Student: The target is the Fe-S metabolism associated protein SufE from Tolumonas. Its site mixes oily side chains, which favor burial, with acidic ones, which are costly to strip of water. How can an antibody Fv suit both?

Target: MTELFDFTVHFPVGAGTALDENHVRQLLADANSWEERYRQLLLLAKQVPSVPQLWRHPDHEVGGCESRVWLLLCRDDAGKYHFAVDSESRIVKALLITILAAANHQTADKIHRIQVASYLAELGFAQHITLSRTNGLQAVWKKMSDFCASFA

Starting Fv: VH: QVQLVESGPALVKPTQTLTLTCSFSGFSLFDVGIGISWIRQPPGKALEWLALILPNDKKFYSSSLKTRLTISKDTSKSQVVLTMTNMDPVDTATYYCARLSFWLSPRRAGFDLWGRGTLVTVSS VL: QPVLTQPPSASGTPGQRVTISCSGSSSIIGGRVVSWYQQVPGTAPKLLIYGDNKRRSGVPDRFSGSKSATSASLAISGLQSEDEADYYCAAFDPSLNPSTVFGGGTKLTVL

The two are predicted to dock like this:
């Protein structure tokens, strides 16, 4: 028990974890329909622990999202970036986990090179993500990008 | 550059309230792998930890001084403020703000960045 | 009130190995995270060792830290004149009530 957030325990997503980009790409490539991809996204979100209630604080909440979204940000001593997310919306959480499978545990340069719209299109979601979800994802991504830029 | 700078009065009279501001740059309290502490050092004496504030606004104080201390932050302004009431000549010390870093895990904790300190003298 | 005890002074000659101890109870040392600081007179402390035994980037590898249930040690091998400084251990409690206790400090003289 601790008042401190431990990324290795509470959000094991990204490069070097079991839930990395390759895993997510393989998982979604095996789906034969958008409905099956959607189901796999929801199952993926269930695999990732909830952010502890102590850390679902207004200071970490992302504005501009229809559903409540929390984003925790950290830069490690090697210059890699670590993000953790939670949402009242399982699909928003799952889409963010999908993005973080690629972006997490990376340098700022690698993160800034990620074309999120293209990435999600490669995974089969281009025509199935609503405008409101797109706007929410963009708000989260902007906060991530701004955080990385604050150290450049 | 990455730094912290303490600001506040150099001289305080007994019973007055001390207010110190820590202004920092090159990092942010949006980073949840850090916190900000105040630590003081009387002339020729040891370091004494006073308080810690975390990014989620949780606050912790030295047990012997907690009734006299208040710590607060403004994350968007990159500032942390310490208030200490009822100052006494024994509180004369250099006051430091310092970044507590634990990056990914509490087991990696250390004060990895310190301000230059500000000397506060308490005399009548 | 927790107390961390350090010897008030230590000395060595250039090239020697010096060990500075930091003693406390198992609830103070064993359950907490130890770090070590160097303070040249007139300057702010500088982090040497964190996470019990991890060296801060830029700190020479002749500095090392170790920890047991009731004590921690800072070792300085190949002692150099610029190592003359005050050294502090600290124990950070990562529990539900985080706090830090500093040792009393050790004045290292290089003869």
């Amino acid at each position: 028990m601790t008042e401190l957030f431990d990324f290795t325990v509470h959000f094991p997503v990204g490069a070097g974890t079991a839930l990395d980009e390759n895993h997510v790409r393989q998982l979604l490539a095996d789906a034969n329909s958008w409905e099956e991809r959607y189901r796999q996204l929801l199952l993926l979100a269930k695999q990732v622990p909830s952010v502890p209630q102590l850390w679902r604080h207004p200071d970490h909440e992302v504005g501009g999202c229809e559903s409540r979204v929390w984003l925790l940000l950290c830069r490690d001593d090697a210059g890699k970036y670590h993000f953790a997310v939670d949402s009242e919306s399982r699909i928003v959480k799952a889409l963010l986990i999908t993005i973080l499978a690629a972006a997490n545990h990376q340098t700022a340069d690698k993160i800034h090179r990620i074309q999120v719209a293209s990435y999600l299109a490669e995974l089969g979601f281009a025509q199935h993500i609503t405008l409101s979800r797109t706007n929410g994802l963009q708000a989260v991504w902007k906060k991530m990008s701004d955080f990385c830029a604050s150290f450049a | 550059q990455v730094q912290l700078v303490e600001s506040g009065p150099a001289l305080v009279k007994p019973t007055q309230t001390l207010t110190l501001t820590c202004s920092f740059s090159g990092f942010s309290l949006f980073d949840v792998g850090i916190g900000i502490s105040w630590i003081r050092q009387p002339p020729g004496k040891a370091l004494e930890w006073l308080a810690l504030i975390l990014p989620n606004d949780k606050k912790f104080y030295s047990s012997s001084l907690k009734t006299r201390l208040t710590i607060s932050k403004d994350t968007s302004k990159s500032q942390v403020v310490l208030t200490m009431t009822n100052m006494d000549p024994v509180d004369t010390a250099t006051y430091y703000c310092a970044r507590l870093s634990f990056w990914l895990s509490p087991r990696r904790a250390g004060f990895d960045l310190w301000g230059r300190g500000t000397l506060v003298t308490v005399s009548s | 009130q927790p107390v961390l005890t350090q010897p008030p002074s230590a000395s060595g000659t250039p090239g020697q190995r010096v060990t500075i101890s930091c003693s406390g109870s198992s609830s103070i040392i064993g359950g907490r995270v130890v770090s070590w600081y160097q303070q040249v007179p007139g300057t702010a402390p500088k982090l040497l060792i964190y996470g019990d035994n991890k060296r801060r980037s830029g700190v020479p590898d002749r500095f090392s830290g170790s920890k047991s249930a009731t004590s921690a040690s800072l070792a300085i091998s190949g002692l150099q004149s610029e190592d003359e400084a005050d050294y502090y251990c600290a124990a950070f409690d990562p529990s539900l009530n985080p706090s830090t206790v500093f040792g009393g400090g050790t004045k290292l003289t290089v003869l």

Tutor: Every gain, loss or neutral effect here, like every structure, is a computational estimate rather than a measurement. H: and L: mark the binder's heavy and light chains, target residues have no prefix, and numbering is sequential along each chain. The template is the best design so far, initially this Fv.

Student: What does H:F60K/L:P94K do?

Tutor: It is predicted to be tolerated, without real gain, so the template stays. H:Lys60 forms a salt bridge with target Glu3, where the phenylalanine packed. L:Lys94 loses proline's backbone hydrogen bond to Thr2 and only grazes Leu4. These changes may offset each other.

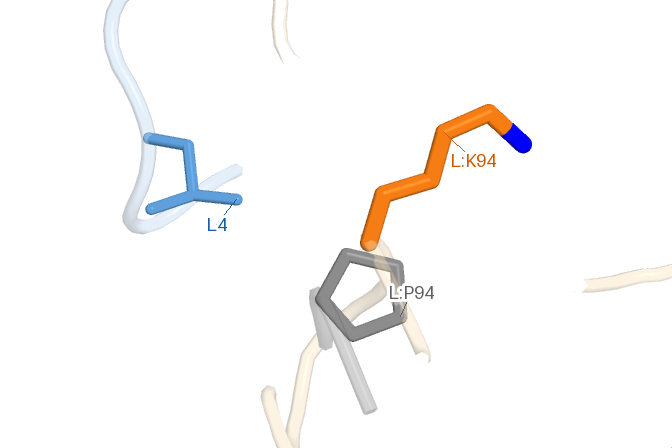
L:P94K is shown by target Leu4, with the old side chain gray, the new one orange and the target blue. These views use one predicted model apiece and draw its polar contacts as dashes; some don't hold up in repeat predictions, and the text doesn't count them.

Student: And H:L54F/L:F92W?

Tutor: It is about level by the score and is not kept. H:Phe54 rests against target Leu4 as leucine did, but L:Trp92 largely loses that contact, and H:Phe60 and L:Pro98 leave Glu3. Larger rings seem to add nothing here.

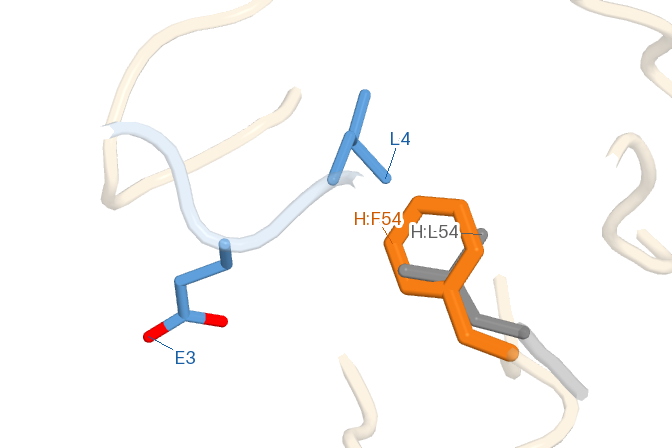
H:L54F is shown with target Glu3 and Leu4.

Student: How does H:V32M/H:L54Y fare?

Tutor: It underperforms in silico. H:Met32 keeps valine's contacts with the target's hydrophobic Phe7, Trp55 and Leu72 and also reaches His60. H:Tyr54 stays on Leu4 and adds a hydrogen bond to the Phe5 backbone. These added contacts do not explain the decline.

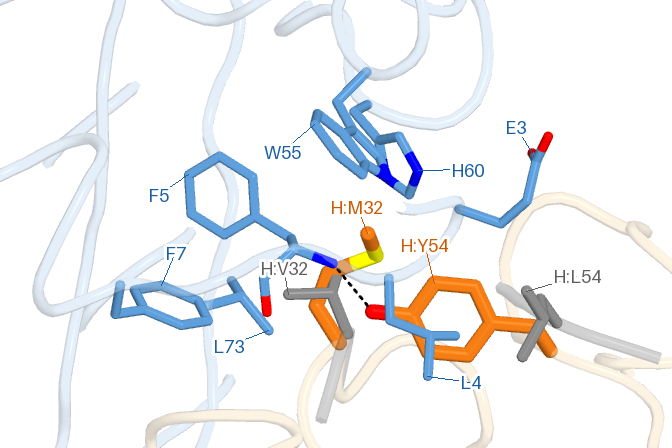
H:V32M/H:L54Y is shown with target residues including Leu4, Phe5, Phe7, Trp55 and His60.

Student: What about H:G33V/H:L54F/H:W103H/H:L104T?

Tutor: This design is expected to be a weaker binder. H:Val33 gains packing against target Phe7 and Cys74, but in CDR-H3 both H:His103 and H:Thr104 lose Asp76. Smaller, more polar side chains may cover that surface less well, though no substitution is isolated.

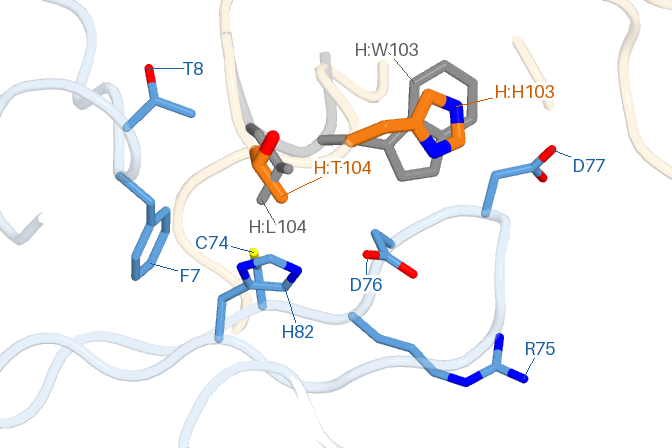
H:W103H/H:L104T is shown with target residues including Phe7, Asp76, Asp77 and His82.

Student: And H:G33A/H:I34S/H:F102D/L:S95R?

Tutor: The set is predicted to be severely damaging, and no reliable bound arrangement emerges. In the template, H:Phe102 lies against target Leu4. A carboxylate would suit that oily neighbor poorly, but the other substitutions may contribute.

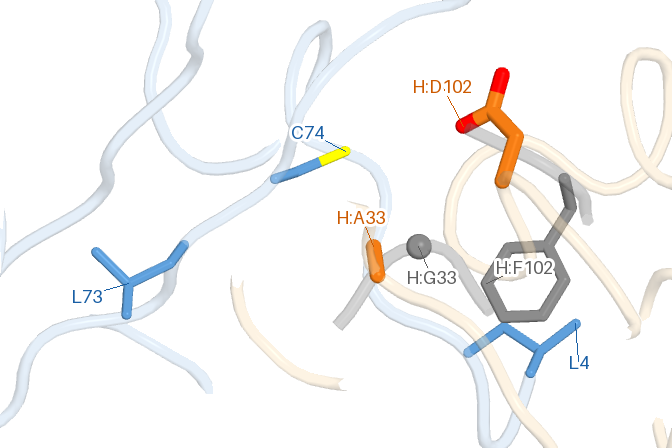
H:G33A/H:F102D is overlaid on the template's pose, with target Leu4, Leu73 and Cys74.

Student: What happens with H:G33I/H:F102I?

Tutor: It is inferior by the score. H:Ile102 still meets target Leu4, and H:Ile33 presses against Phe7 and Cys74, whereas glycine only skimmed Leu73 and Cys74. L:Tyr50 loses its hydrogen bond to Asp77. A side chain replacing H:Gly33 may disturb how the loops sit.

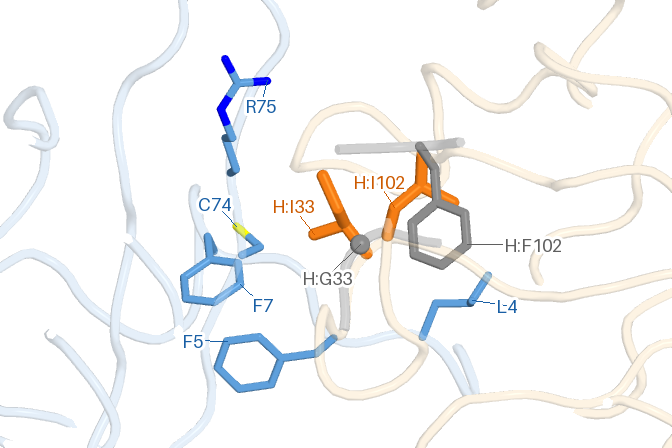
H:G33I/H:F102I is shown with target Leu4, Phe5, Phe7, Cys74 and Arg75.

Student: And H:D31T/L:P94Y?

Tutor: This design outperforms the template in silico and replaces it. In CDR-H1, H:Thr31 lies against target Phe147 as aspartate did, while L:Tyr94 keeps the backbone hydrogen bond to Thr2. H:Phe30 gains a backbone hydrogen bond to His60. A neutral residue plausibly suits the Phe147 ring better than an acid, although either substitution could be responsible.

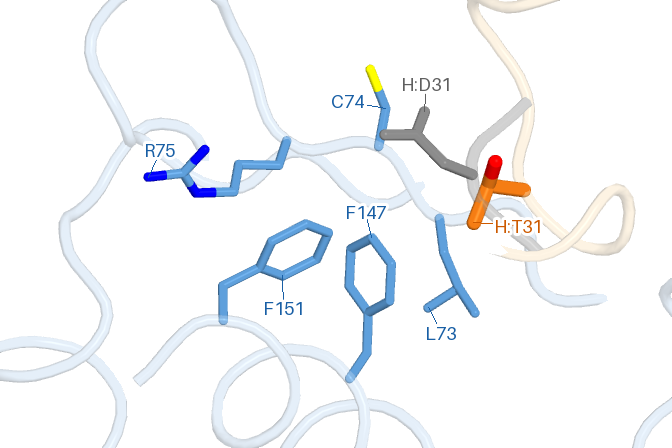
H:D31T is shown with target Leu73, Cys74, Arg75, Phe147 and Phe151.

Student: What does H:F30L/H:P106E do?

Tutor: It is expected to make a far weaker binder, with no dependable placement on the target. H:Phe30 contacted target Asp59 and His60, and H:Pro106 sat against Leu4 and Asp6. Glutamate may both loosen CDR-H3 and repel Asp6.

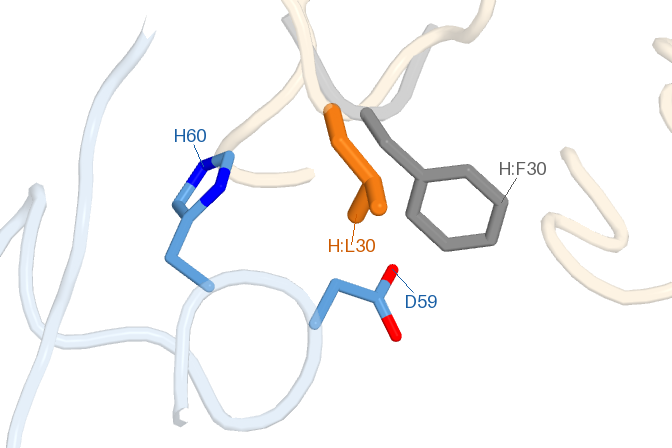
H:F30L is shown with target Asp59 and His60.

Student: How about H:S105R/H:P106E/L:S95G/L:L96K?

Tutor: It underperforms badly in silico, and its docking is again uncertain. It replaces H:Ser105, which hydrogen-bonds to target Asp6, and L:Leu96, which touches Met1. Sharing H:P106E with the previous design makes that substitution a suspect, without proving it responsible.

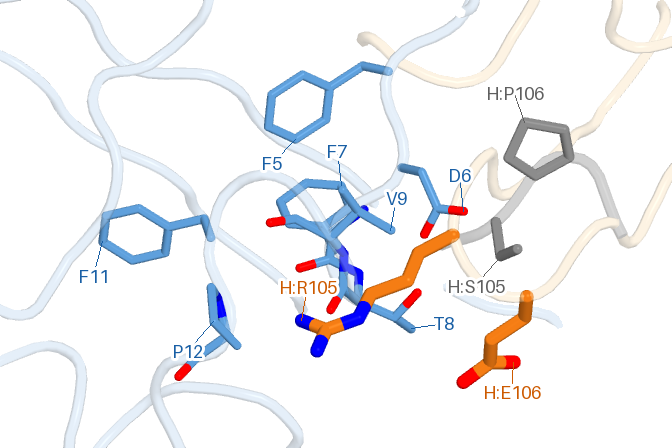
H:S105R/H:P106E is overlaid on the template's pose, near target residues including Phe5, Asp6 and Phe7.

Student: And H:F30Y/H:R108Q/L:D52N/L:P98F?

Tutor: The combination is predicted to be advantageous and becomes the template. H:Tyr30 stays against target Asp59 without the His60 bond, L:Phe98 takes over proline's packing with Glu3 and Leu4, and L:Asn52 makes no lasting contact. H:Gln108 gives up a salt bridge to Asp77, but L:Arg56 forms one and L:Ser57 adds a backbone hydrogen bond there. H:Val32 loses its backbone bond to Leu73. The gain may come from new partners for Asp77 or a broader ring over Leu4.

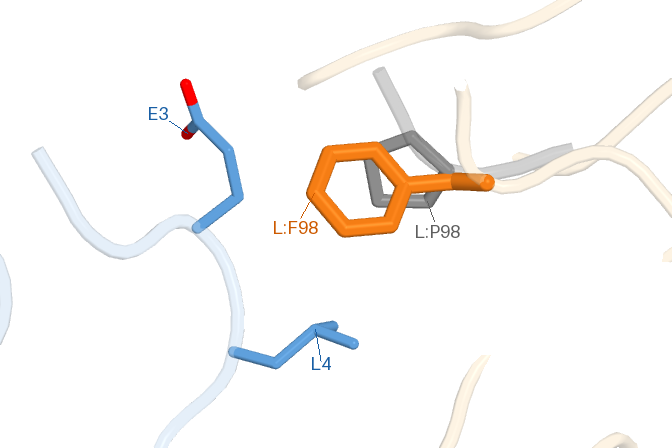
L:P98F is shown with target Glu3 and Leu4.

Student: What about H:S101A/L:S99D?

Tutor: It is superior by the score, and both substitutions carry forward. Neither position steadily touches the target, before or after. Elsewhere, H:Val32 regains its backbone bond to target Leu73, H:Thr31 also meets Leu73, and H:Pro55 meets Trp55, while L:Tyr50 leaves Asp77. The benefit is probably indirect, perhaps through loop shape.

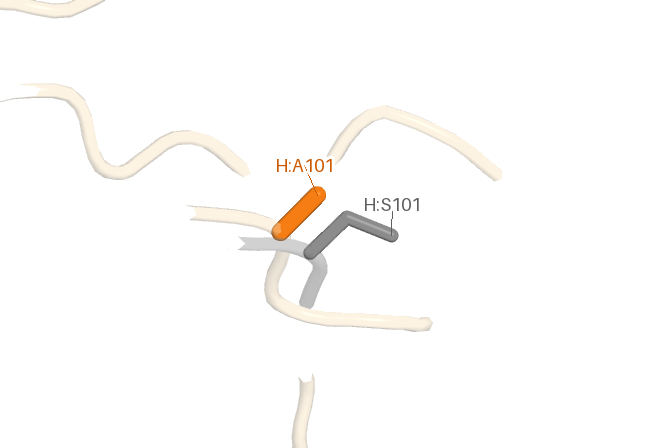
H:S101A is shown, with no target residue near enough to draw.

Student: How does H:T31F/H:R107N/L:F92M/L:F98Y fare?

Tutor: It is far inferior by the score. H:Phe31 extends threonine's reach to target Cys74, Tyr81 and Phe151, and L:Tyr98 hydrogen-bonds to the Glu3 backbone. However, H:Asn107 loses the salt bridge to Asp6, L:Met92 loses Leu4, and H:Trp103 leaves Cys74 and Arg75. H:Arg99 also approaches the likewise positive Arg75. These costs apparently outweigh the added packing.

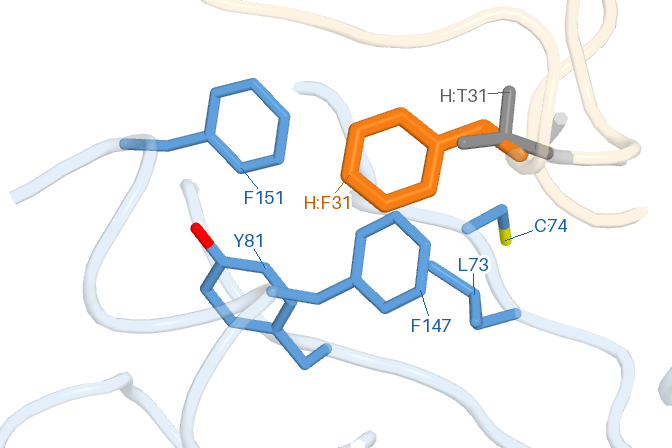
H:T31F is shown with target Leu73, Cys74, Tyr81, Phe147 and Phe151.

Student: And H:Y30F/H:T31D/L:Y94P/L:F98P?

Tutor: Restoring these starting residues is predicted to be damaging. H:Asp31 trades target Leu73 for Cys74 and a hydrogen bond to the Arg75 backbone, L:Pro98 loses Glu3, and H:Trp103 again leaves Cys74 and Arg75. This supports the earlier substitutions as a group.

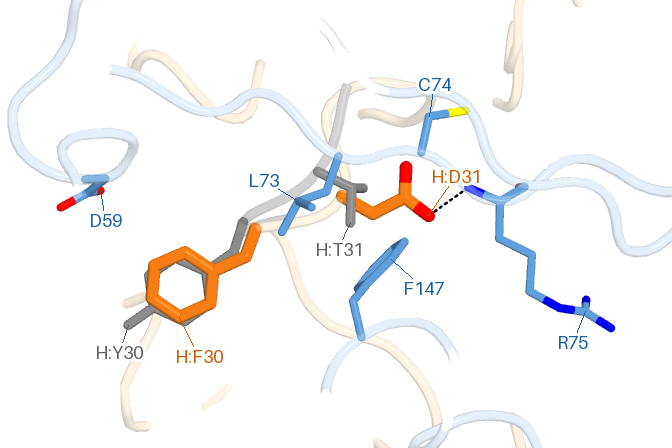
H:Y30F/H:T31D is shown with target Asp59, Leu73, Cys74, Arg75 and Phe147.

Student: What does H:L104W/L:F98Y do?

Tutor: A weaker binder is expected. H:Trp104 keeps leucine's contacts with target Phe7 and His82 and adds Thr8 and His105, while L:Tyr98 adds hydrogen bonds to Thr2 and the Glu3 backbone. Yet H:Ser105 loses its bond to Asp6, and H:Pro55 leaves Trp55. The added bulk may shift the fit.

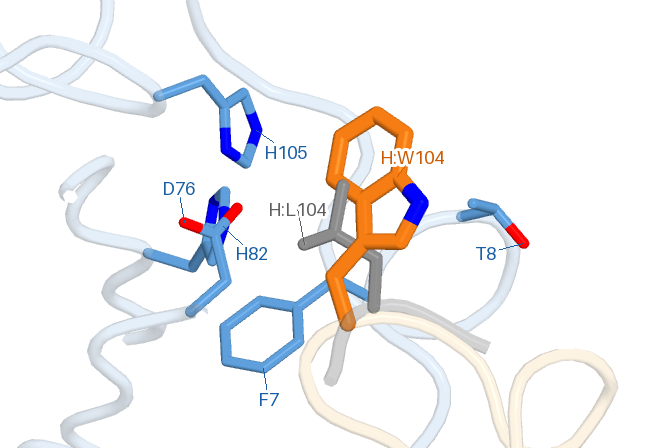
H:L104W is shown with target Phe7, Thr8, Asp76, His82 and His105.

Student: And H:P106M/L:Y94H?

Tutor: The pair is predicted to be highly damaging and yields no trustworthy complex. L:Tyr94 only brushed target Leu4, whereas H:Pro106 nestled against Leu4 and Asp6. Methionine is uncharged, so repulsion cannot explain every loss involving this position. Proline's restraint of the backbone is a likelier common factor.

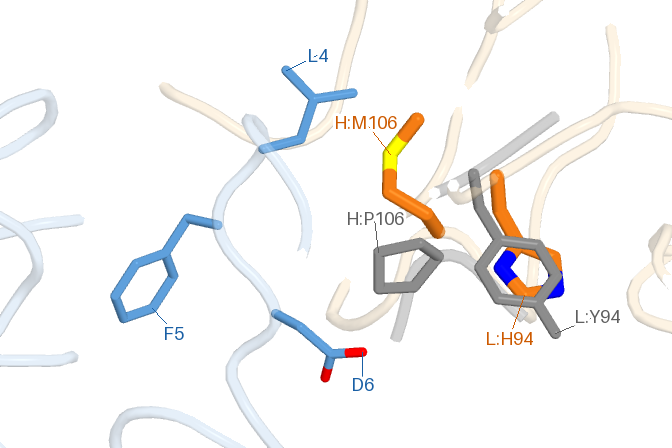
H:P106M/L:Y94H is shown with target Leu4, Phe5 and Asp6.

Student: What about H:Y30W/H:N56D/H:L104I/L:F98M?

Tutor: It underperforms in silico. H:Trp30 adds target His57 and H:Ile104 adds Thr8, but H:Asp56 moves from Trp55 to target Leu54, and L:Met98 loses Glu3. H:Thr31 leaves Leu73 and Phe147, and H:Val32 loses its backbone bond. A displaced CDR-H1 may cost more than renewed light-chain contacts with Asp77 return.

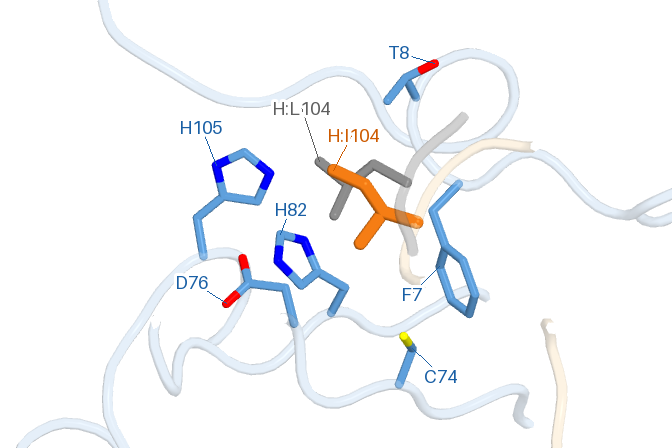
H:L104I is shown with target residues including Phe7, Thr8 and His82.

Student: Which design is best overall?

Tutor: The template that emerges from H:S101A/L:S99D is expected to be a far stronger binder than the starting Fv, and its interface is confidently modelled. Altogether it carries H:F30Y/H:D31T/H:S101A/H:R108Q/L:D52N/L:P94Y/L:P98F/L:S99D.

Its sequence: VH: QVQLVESGPALVKPTQTLTLTCSFSGFSLYTVGIGISWIRQPPGKALEWLALILPNDKKFYSSSLKTRLTISKDTSKSQVVLTMTNMDPVDTATYYCARLAFWLSPRQAGFDLWGRGTLVTVSS VL: QPVLTQPPSASGTPGQRVTISCSGSSSIIGGRVVSWYQQVPGTAPKLLIYGNNKRRSGVPDRFSGSKSATSASLAISGLQSEDEADYYCAAFDYSLNFDTVFGGGTKLTVL

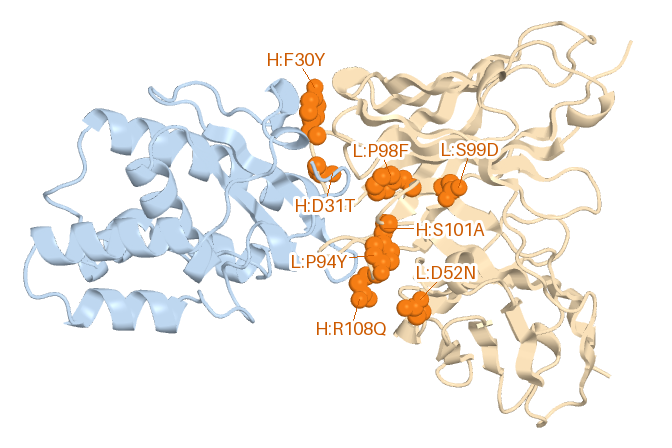
The whole final complex is shown with the target pale blue, the binder pale orange and the side chains that differ from the start as orange spheres.

Student: What does this target want from a binder?

Tutor: The predictions favor compact, uncharged side chains on its hydrophobic surface: H:Thr31 against Leu73 and Phe147, H:Val32 among Phe5, Phe7, Trp55 and Leu72, and H:Leu104 against Phe7 and His82. Backbone hydrogen bonds tie H:Val32 to Leu73 and H:Leu104 to Phe7. Target Leu4 takes nonpolar cover from H:Leu54, H:Phe102, L:Phe92 and L:Phe98, while aromatic H:Trp103 spans Cys74 to Asp77 and H:Tyr30 meets Asp59. At Asp6, the favored arrangement is a hydrogen bond from H:Ser105 and a salt bridge from H:Arg107, with rigid H:Pro106 between them.

Since substitutions come in groups, each positional lesson is an inference. Still, the predictions argue against replacing H:Pro106 or H:Leu104, enlarging H:Gly33, putting an acid against Leu4, or adding bulk merely to touch more of the target.